Side-chain changes in an antibody Fv designed against UPF0122 protein FFIC_285950

The target is UPF0122 protein FFIC_285950 from Lactobacillaceae, possibly a single domain of it: MDLAKKNQVNALLPFYGPLLTDKQQSYLRSYFEDDFSIIEIAESEVVSRQAVSDNLKRGVEALNHYEDLLGLYRDSLSRQQQEQDLLAYVEKNYHSDQHLKQILDDLVNQEIN

The starting heavy and light chains, each numbered sequentially, are: VH: EVQLVESGGGLIQPGGSLRLSCVVSGFTISKSPMSWIRQAPGKGLEWVSVIYKGGITFYADSVKGRFTISRDSSQNTLYLQMNSLRAEDTAVYYCARLQGSKPAWGQGTLVTVSS VL: DIQMTQSPSPLSASVGDRVTITCQASQDVFDYLNWYQQKPGKAPKLLIHDHDTLEAGVPSRFSGSGSGTDFTFTISSLQPEDIATYYCQQALFLRFTFGGGTKVEIK

Backbone model:
Amino acid sequence: MDLAKKNQVNALLPFYGPLLTDKQQSYLRSYFEDDFSIIEIAESEVVSRQAVSDNLKRGVEALNHYEDLLGLYRDSLSRQQQEQDLLAYVEKNYHSDQHLKQILDDLVNQEIN
Amino acid sequence: EVQLVESGGGLIQPGGSLRLSCVVSGFTISKSPMSWIRQAPGKGLEWVSVIYKGGITFYADSVKGRFTISRDSSQNTLYLQMNSLRAEDTAVYYCARLQGSKPAWGQGTLVTVSS
Amino acid sequence: DIQMTQSPSPLSASVGDRVTITCQASQDVFDYLNWYQQKPGKAPKLLIHDHDTLEAGVPSRFSGSGSGTDFTFTISSLQPEDIATYYCQQALFLRFTFGGGTKVEIK
């Protein structure tokens, strides 16, 4: 299995897994998160290896489709970088301002709507 | 148990504005895509708008530029701001979750646009 | 936008008949196809999601099949309480679309 593809799928599943069909979500997790082989999934689900392979391909296509349109993973990486840059700047330049540091800690830990 | 309750419908003149609300219980609105769907009297279902996680929105061409979907996660409430209303906007408006393993619908609120 | 074409519309059948409604998508929607039942004055009720998965509490006379662009909804033996309008809906593309509906009536 391509490690880069596994990492990509596992990065997108937290954002878009709930939008997938139940079967696609299950197959993607079994294959990419839990490292089951296509043969093992096919035996467990009582379907052909080709049916599992086709479902996995379409599942990855759906994940990429949602990321291309919604960009939630890309935006999360950008937000994380901006937050780290801000925290570093405040630590360097305003180290003794505990009120400011608390405000920033609250902001960075705030859940995005 | 999942419940979606729409409100804010009524009679309005063409060119007017109206804001619909949908109070949701049984799940967290910010974690699911949420849609408005409408049904004109005697007609089929028409998707109107959807809001996704991160505040990303899409609209049907017939309402784009006039309607705005939004939400308030602290009140678990979905909104539809409808401006520049037209007679063809007359419909029952449903709040719904259309994606995932458990789609859910409200009972609808009637909007009538008539002079 | 993805167009969803339902047929027939309307449909008349007798109690006990097998009823078949088809839904055709203008593009591949994989298995992302839902079927709804709507009775007059009511909100739509989900019967089948993911093309063939029956919702809990839905009678087994209802079924769905198909994939990609061609989908079929079947009532194996029509009952009087099945008088309703039935809609298909694709759930893959972000701008959701519904079929035009099929009103099922008893002869």

All structures and outcomes described here are computed predictions, not experimental measurements.

The first variant, light Leu92Gln, looks in prediction like a large step backward from the starting design. Leu92, in CDR-L3, makes a backbone hydrogen bond to target Tyr66, whereas the glutamine variant cannot be placed reliably on the target. Glutamine has the same backbone, so the cause may be the loss of a hydrophobic side chain that helps seat the loop.

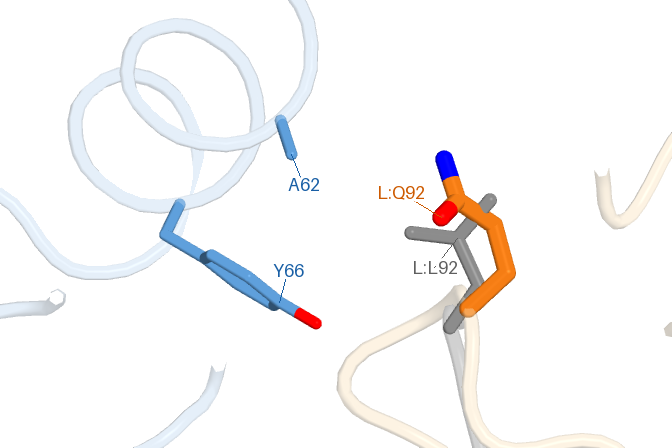
Light Leu92Gln, laid onto the earlier pose beside target Ala62 and Tyr66, with the old side chain gray, the new one orange and target residues blue. These views use one predicted model apiece and draw its polar contacts as dashes; the text counts only contacts that most of the models share.

With heavy Lys53Leu and light Leu94Met included, the binder is predicted to underperform the starting design. Heavy Lys53, in CDR-H2, rests against target Leu72, but leucine only grazes Phe15 and Leu72. Light Leu94 lies against target Tyr66, Leu69 and Leu70, while methionine keeps only Leu69. Packing thins at both sites, and either could be responsible.

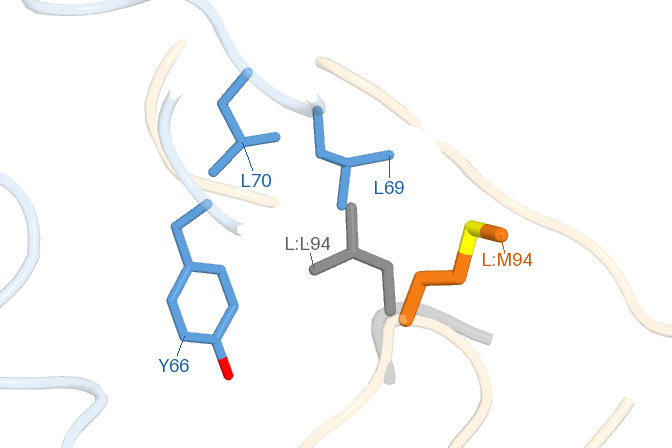
Light Leu94Met with target Tyr66, Leu69 and Leu70.

With light Ala91Leu, predicted affinity for the target increases, and this variant becomes the best design so far. The local contacts do not explain the gain, since both residues merely brush target Tyr66. Elsewhere, heavy Lys31 gains a salt bridge to target Glu111, heavy Phe58 reaches Leu69 and light Ser67 hydrogen-bonds to Arg58, while light Leu92 loses its bond to Tyr66. The larger side chain may adjust how CDR-L3, and with it the Fv, sits.

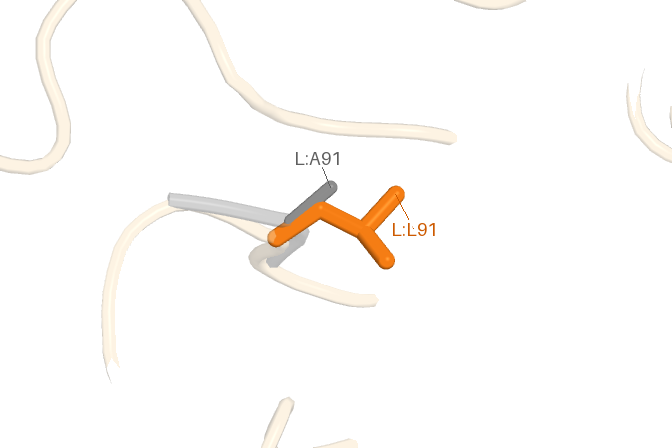
Light Ala91Leu, with no target residue near enough to be drawn.

Heavy Ser30Thr and Gln99Trp together are expected to render the binder far less potent than the best design so far. Ser30 lies at the fringe near target Asn113, whereas Gln99, in CDR-H3, presses on target Leu19 and hydrogen-bonds to Tyr66. No dependable pose emerges for the variant. A bulky indole may not fit where glutamine does, though the two mutations are not separated.

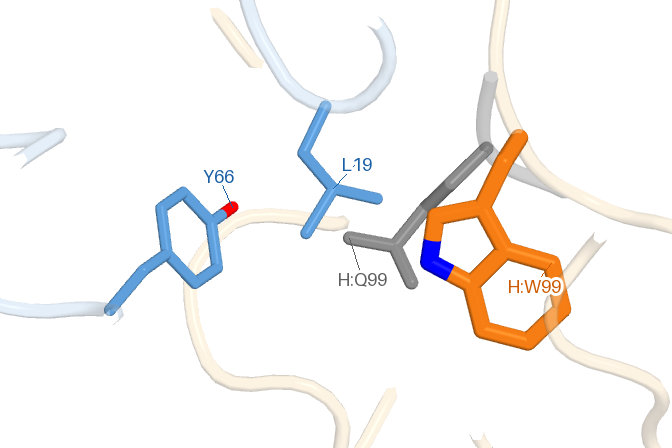
Heavy Gln99Trp with target Leu19 and Tyr66.

The heavy Gln99Asp variant should, by the prediction, bind much less avidly than the best design so far. Aspartate gives up both target Leu19 and Tyr66 and only skims Pro18. New contacts from heavy Ser101 to target Asp22 and from light Leu94 to Leu70 do not compensate. A short, charged side chain probably suits the greasy surface of Leu19 less well than the longer, neutral glutamine.

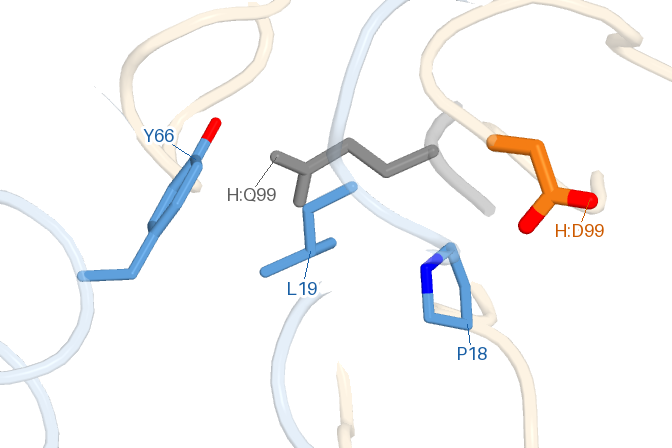
Heavy Gln99Asp with target Pro18, Leu19 and Tyr66.

The light Asp31Glu variant looks like a wash in predicted binding and is not carried forward. This CDR-L1 residue stays peripheral, trading slight contact with target Thr21 and Arg58 for slight contact with Thr21 and Asn55. The links from heavy Lys31 to target Glu111, heavy Gln99 to Tyr66 and light Ser67 to Arg58 all disappear, which suggests that none is essential.

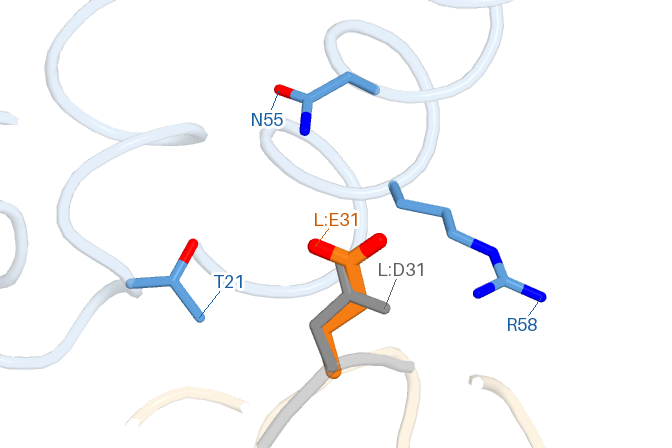
Light Asp31Glu with target Thr21, Asn55 and Arg58.

When light Phe30Pro is included, the binder is predicted to fall far short of the best design so far. Phe30, in CDR-L1, lies across target Arg58 and Glu61, whose side chains offer nonpolar stems beneath their charged tips. With proline, the model finds no convincing placement. Proline has little reach and restricts the backbone, and either property could unsettle this contact.

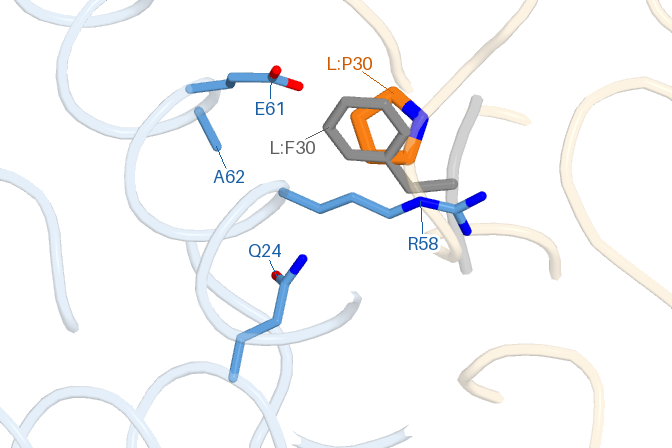
Light Phe30Pro with target Gln24, Arg58, Glu61 and Ala62.

With heavy Gly100Ser and light Leu92Tyr, computed affinity stays about level, and neither is kept. Heavy Ser100, like the glycine, hardly meets the target. Light Tyr92 retains the backbone hydrogen bond that Leu92 now makes to target His65 and adds packing against Ala62 and His65. However, light Phe30 loses target Glu61 and heavy Lys31 loses Glu111, so gains and losses may cancel.

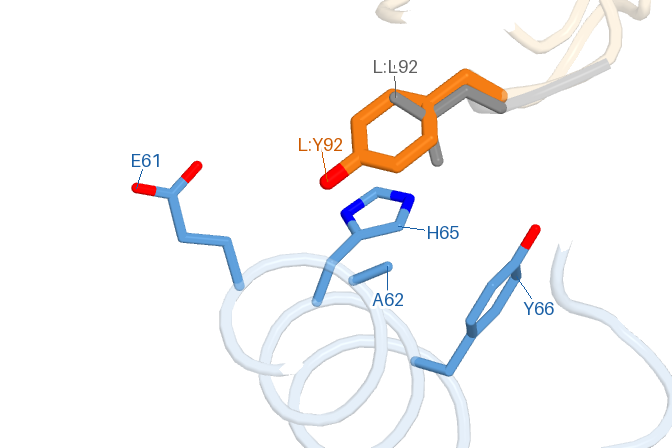
Light Leu92Tyr with target Glu61, Ala62, His65 and Tyr66.

Light Asp31Asn and Leu94Val are predicted to leave the binder far less potent than the best design so far. The first removes a negative charge near target Arg58, and the second shortens the side chain resting on target Leu69. The variant has no trustworthy pose. Lost electrostatic attraction would be consistent with the tolerance of glutamate at light 31, but lost hydrophobic reach is equally plausible.

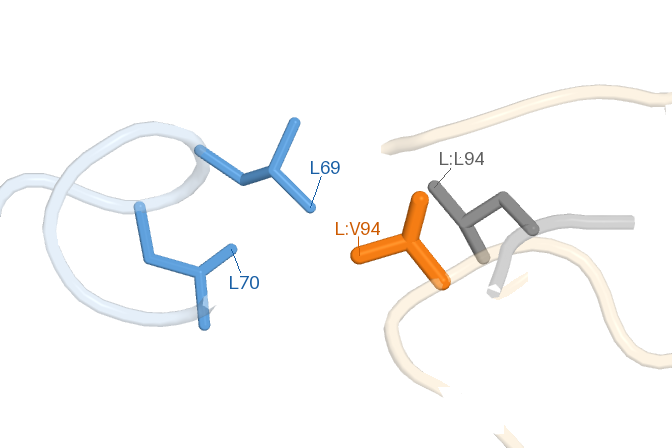
Light Leu94Val with target Leu69 and Leu70.

The heavy Gly54Thr variant is expected to bind much less avidly than the best design so far. Gly54, in CDR-H2, forms a backbone-to-backbone hydrogen bond with Asn113, the last residue of the target sequence. Threonine instead leans on target Leu72, and the links from heavy Lys31 to Glu111 and heavy Gln99 to Tyr66 vanish. The loop may need a conformation that glycine adopts easily and a beta-branched residue resists.

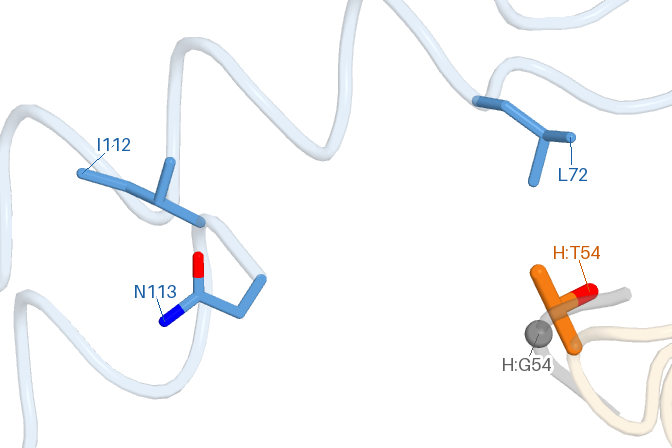
Heavy Gly54Thr with target Leu72, Ile112 and Asn113.

The heavy Pro103Thr variant looks like a step backward in predicted binding. Neither residue at this CDR-H3 position touches the target consistently, so the effect appears indirect. Heavy Tyr52 and Lys53 gain contacts with target Phe15, and heavy Gln99 gains Pro18 but loses its bond to Tyr66, while the salt bridge to Glu111 also goes. Proline may help hold the loop in shape.

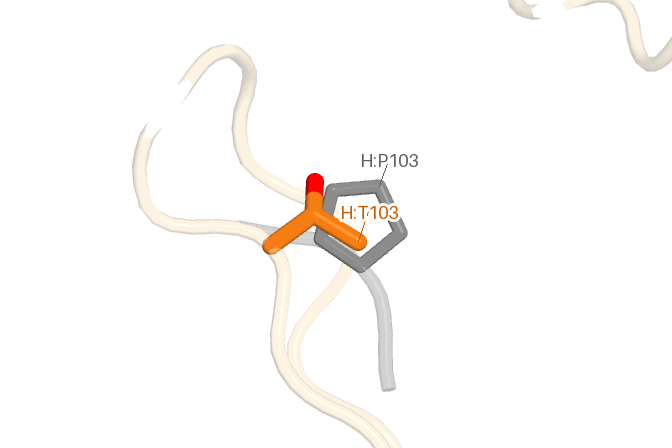
Heavy Pro103Thr, with no target residue near enough to be drawn.

With light Phe30Leu and Tyr32His included, the binder is predicted to outbind the best design so far, and this variant takes its place. Leu30 keeps target Arg58 and Glu61, adds Ala62 and makes a backbone hydrogen bond to Gln24. His32 preserves the tyrosine's packing on target Leu20 and Thr21 and its hydrogen bond to Gln24, and now both touches and hydrogen-bonds to Tyr66. Light Leu91 and Leu92 also engage Tyr66, and light Asp52 forms a salt bridge with target Lys23, although light Ser67 loses Arg58. The two smaller side chains may let the light chain settle closer, but their contributions cannot be separated.

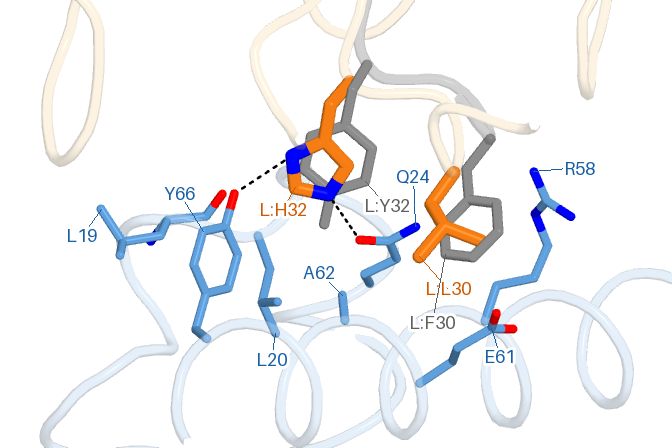
Light Phe30Leu and Tyr32His with target Leu19, Leu20, Gln24, Arg58, Glu61, Ala62 and Tyr66.

With light Leu30Pro and Leu92Tyr, modelled affinity decreases relative to the new best design. Pro30 keeps the backbone bond to target Gln24 but abandons Arg58, Glu61 and Ala62. Tyr92 holds target His65 and picks up Ala62 while losing Tyr66, and light His32 and Leu91 lose their links to Tyr66 too. The earlier variants make proline the likelier cause, though tyrosine may also fit less well here.

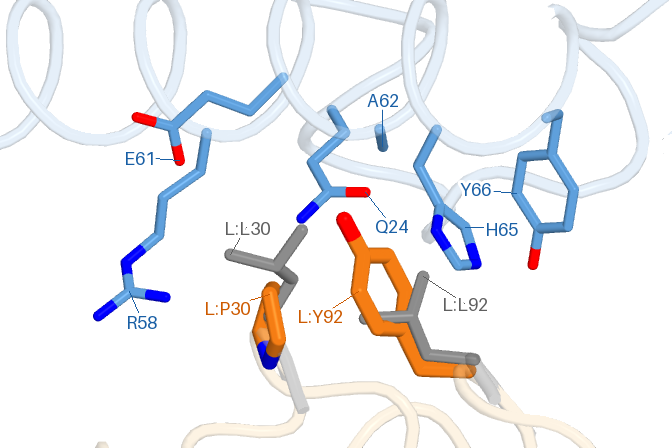
Light Leu30Pro and Leu92Tyr with target Gln24, Arg58, Glu61, Ala62, His65 and Tyr66.

Heavy Gly100Tyr and light Asp52Met are expected to make the binder less potent than the best design so far. Heavy Gly100 now makes a backbone-to-backbone hydrogen bond with target Pro18, which tyrosine replaces with a glancing contact. Methionine, in CDR-L2, cannot reproduce the salt bridge to target Lys23, and light His49 loses its hydrogen bond to Asp22. Any of these polar losses could contribute.

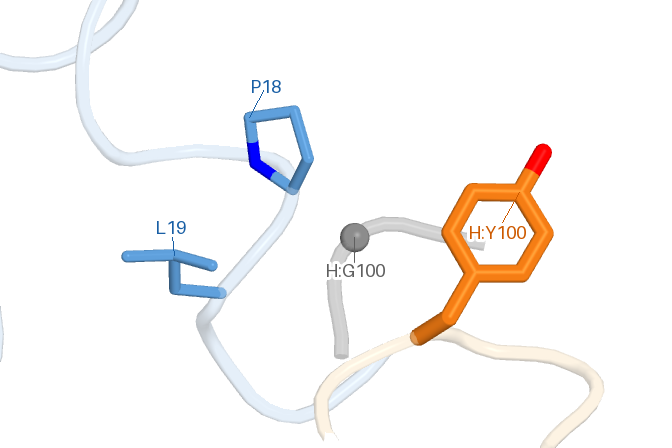
Heavy Gly100Tyr with target Pro18 and Leu19.

The light Leu30Lys variant should, as modelled, bind far less avidly than the best design so far. Lysine keeps none of the leucine's contacts, and the Fv shifts on the target. Despite some new contacts, light Asp28 loses its salt bridge to target Arg58, heavy Gly100 loses Pro18 and heavy Phe58 loses Leu69. A positive charge beside Arg58 is probably unfavorable, even with Glu61 nearby.

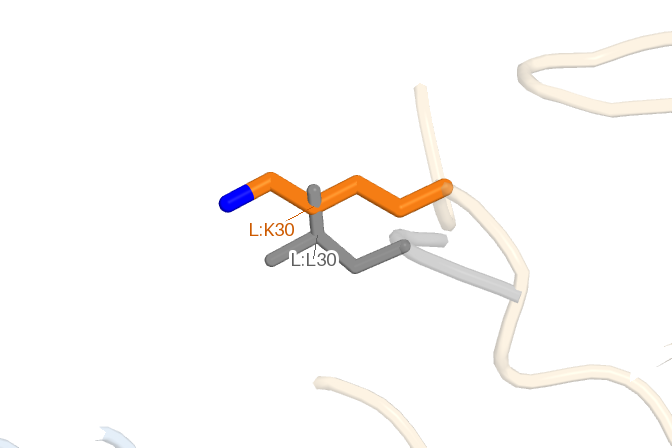
Light Leu30Lys, with the earlier binder laid onto the new pose and no target residue near enough to be drawn.

The light Leu30Ile variant looks like a step backward in the predictions. Isoleucine reproduces the leucine's contacts with target Gln24, Arg58, Glu61 and Ala62, but light His32 loses Leu20, Thr21 and its hydrogen bond to Gln24. Branching next to the backbone may nudge CDR-L1 enough to displace the histidine. A conservative mutation can thus keep its own contacts while disturbing a neighbor's.

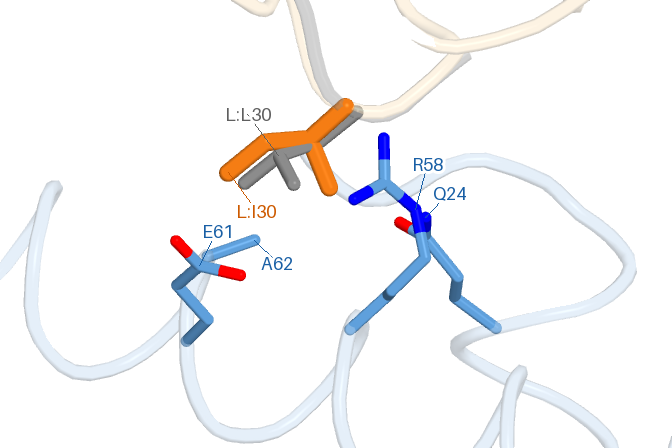
Light Leu30Ile with target Gln24, Arg58, Glu61 and Ala62.

With heavy Gly100Tyr and light His32Ser included, the binder is predicted to underperform the best design so far. Heavy Tyr100 rests on target Pro18 but again lacks the backbone bond. Light Ser32 only grazes target Thr21, and seems too short to span Leu20, Gln24 and Tyr66 as histidine does. Both variants carrying Tyr100 fare worse, but it is never tested alone.

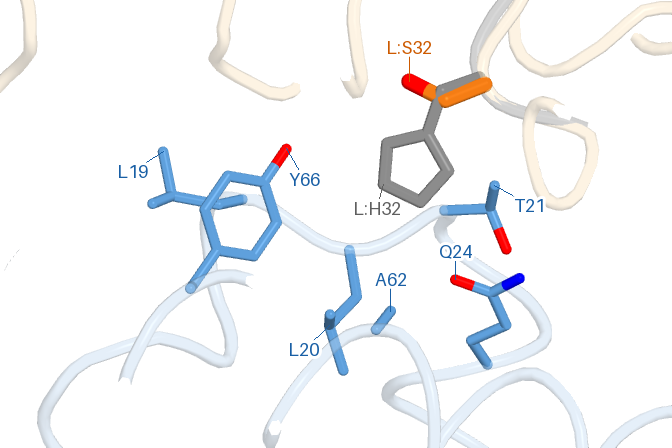
Light His32Ser with target Leu19, Leu20, Thr21, Gln24, Ala62 and Tyr66.

The best design overall carries light Phe30Leu, Tyr32His and Ala91Leu with an unchanged heavy chain. Its interface is modelled with confidence, and it is predicted to bind far better than the starting design.

Its sequence is: VH: EVQLVESGGGLIQPGGSLRLSCVVSGFTISKSPMSWIRQAPGKGLEWVSVIYKGGITFYADSVKGRFTISRDSSQNTLYLQMNSLRAEDTAVYYCARLQGSKPAWGQGTLVTVSS VL: DIQMTQSPSPLSASVGDRVTITCQASQDVLDHLNWYQQKPGKAPKLLIHDHDTLEAGVPSRFSGSGSGTDFTFTISSLQPEDIATYYCQQLLFLRFTFGGGTKVEIK

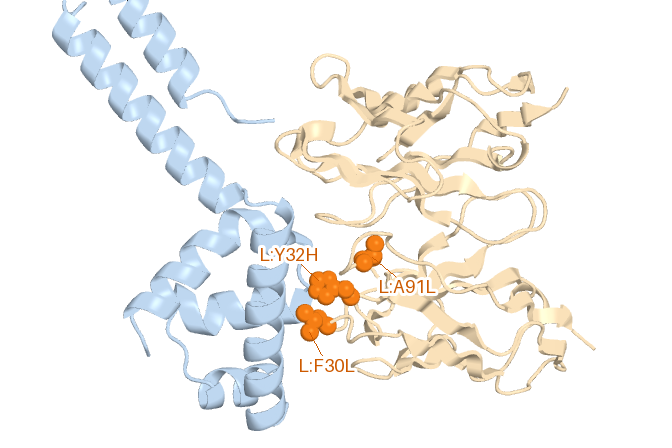
The final complex, with the target pale blue, the binder pale orange and the side chains that differ from the start shown as orange spheres.

The predictions favor a binder that joins two stretches of this target, Pro18 to Gln24 and Arg58 to Leu70. Light 30 is best served by a hydrophobic side chain over target Arg58, Glu61 and Ala62, with leucine preferred to isoleucine. Light 32 suits a ring that can both pack and hydrogen-bond, as histidine does between target Gln24 and Tyr66. In CDR-L3, leucine is favored over alanine at light 91, while Leu92, Phe93 and Leu94 cover target His65, Tyr66 and Leu69. On the heavy chain, Tyr52, Ile56 and Phe58 cover target Leu70, and Pro33 and the neutral Gln99 meet Leu19. Acidic residues complete the edges, with light Asp28 and Asp31 facing target Arg58 and light Asp52 facing Lys23.

The predictions disfavor proline or lysine at light 30, glutamine at light 92, aspartate at heavy 99, and threonine in place of heavy Gly54 or Pro103. On the weaker evidence of paired mutations, they also argue against shrinking light 32 or 94, removing the charge at light 31 or 52, and placing large aromatic side chains at heavy 99 or 100.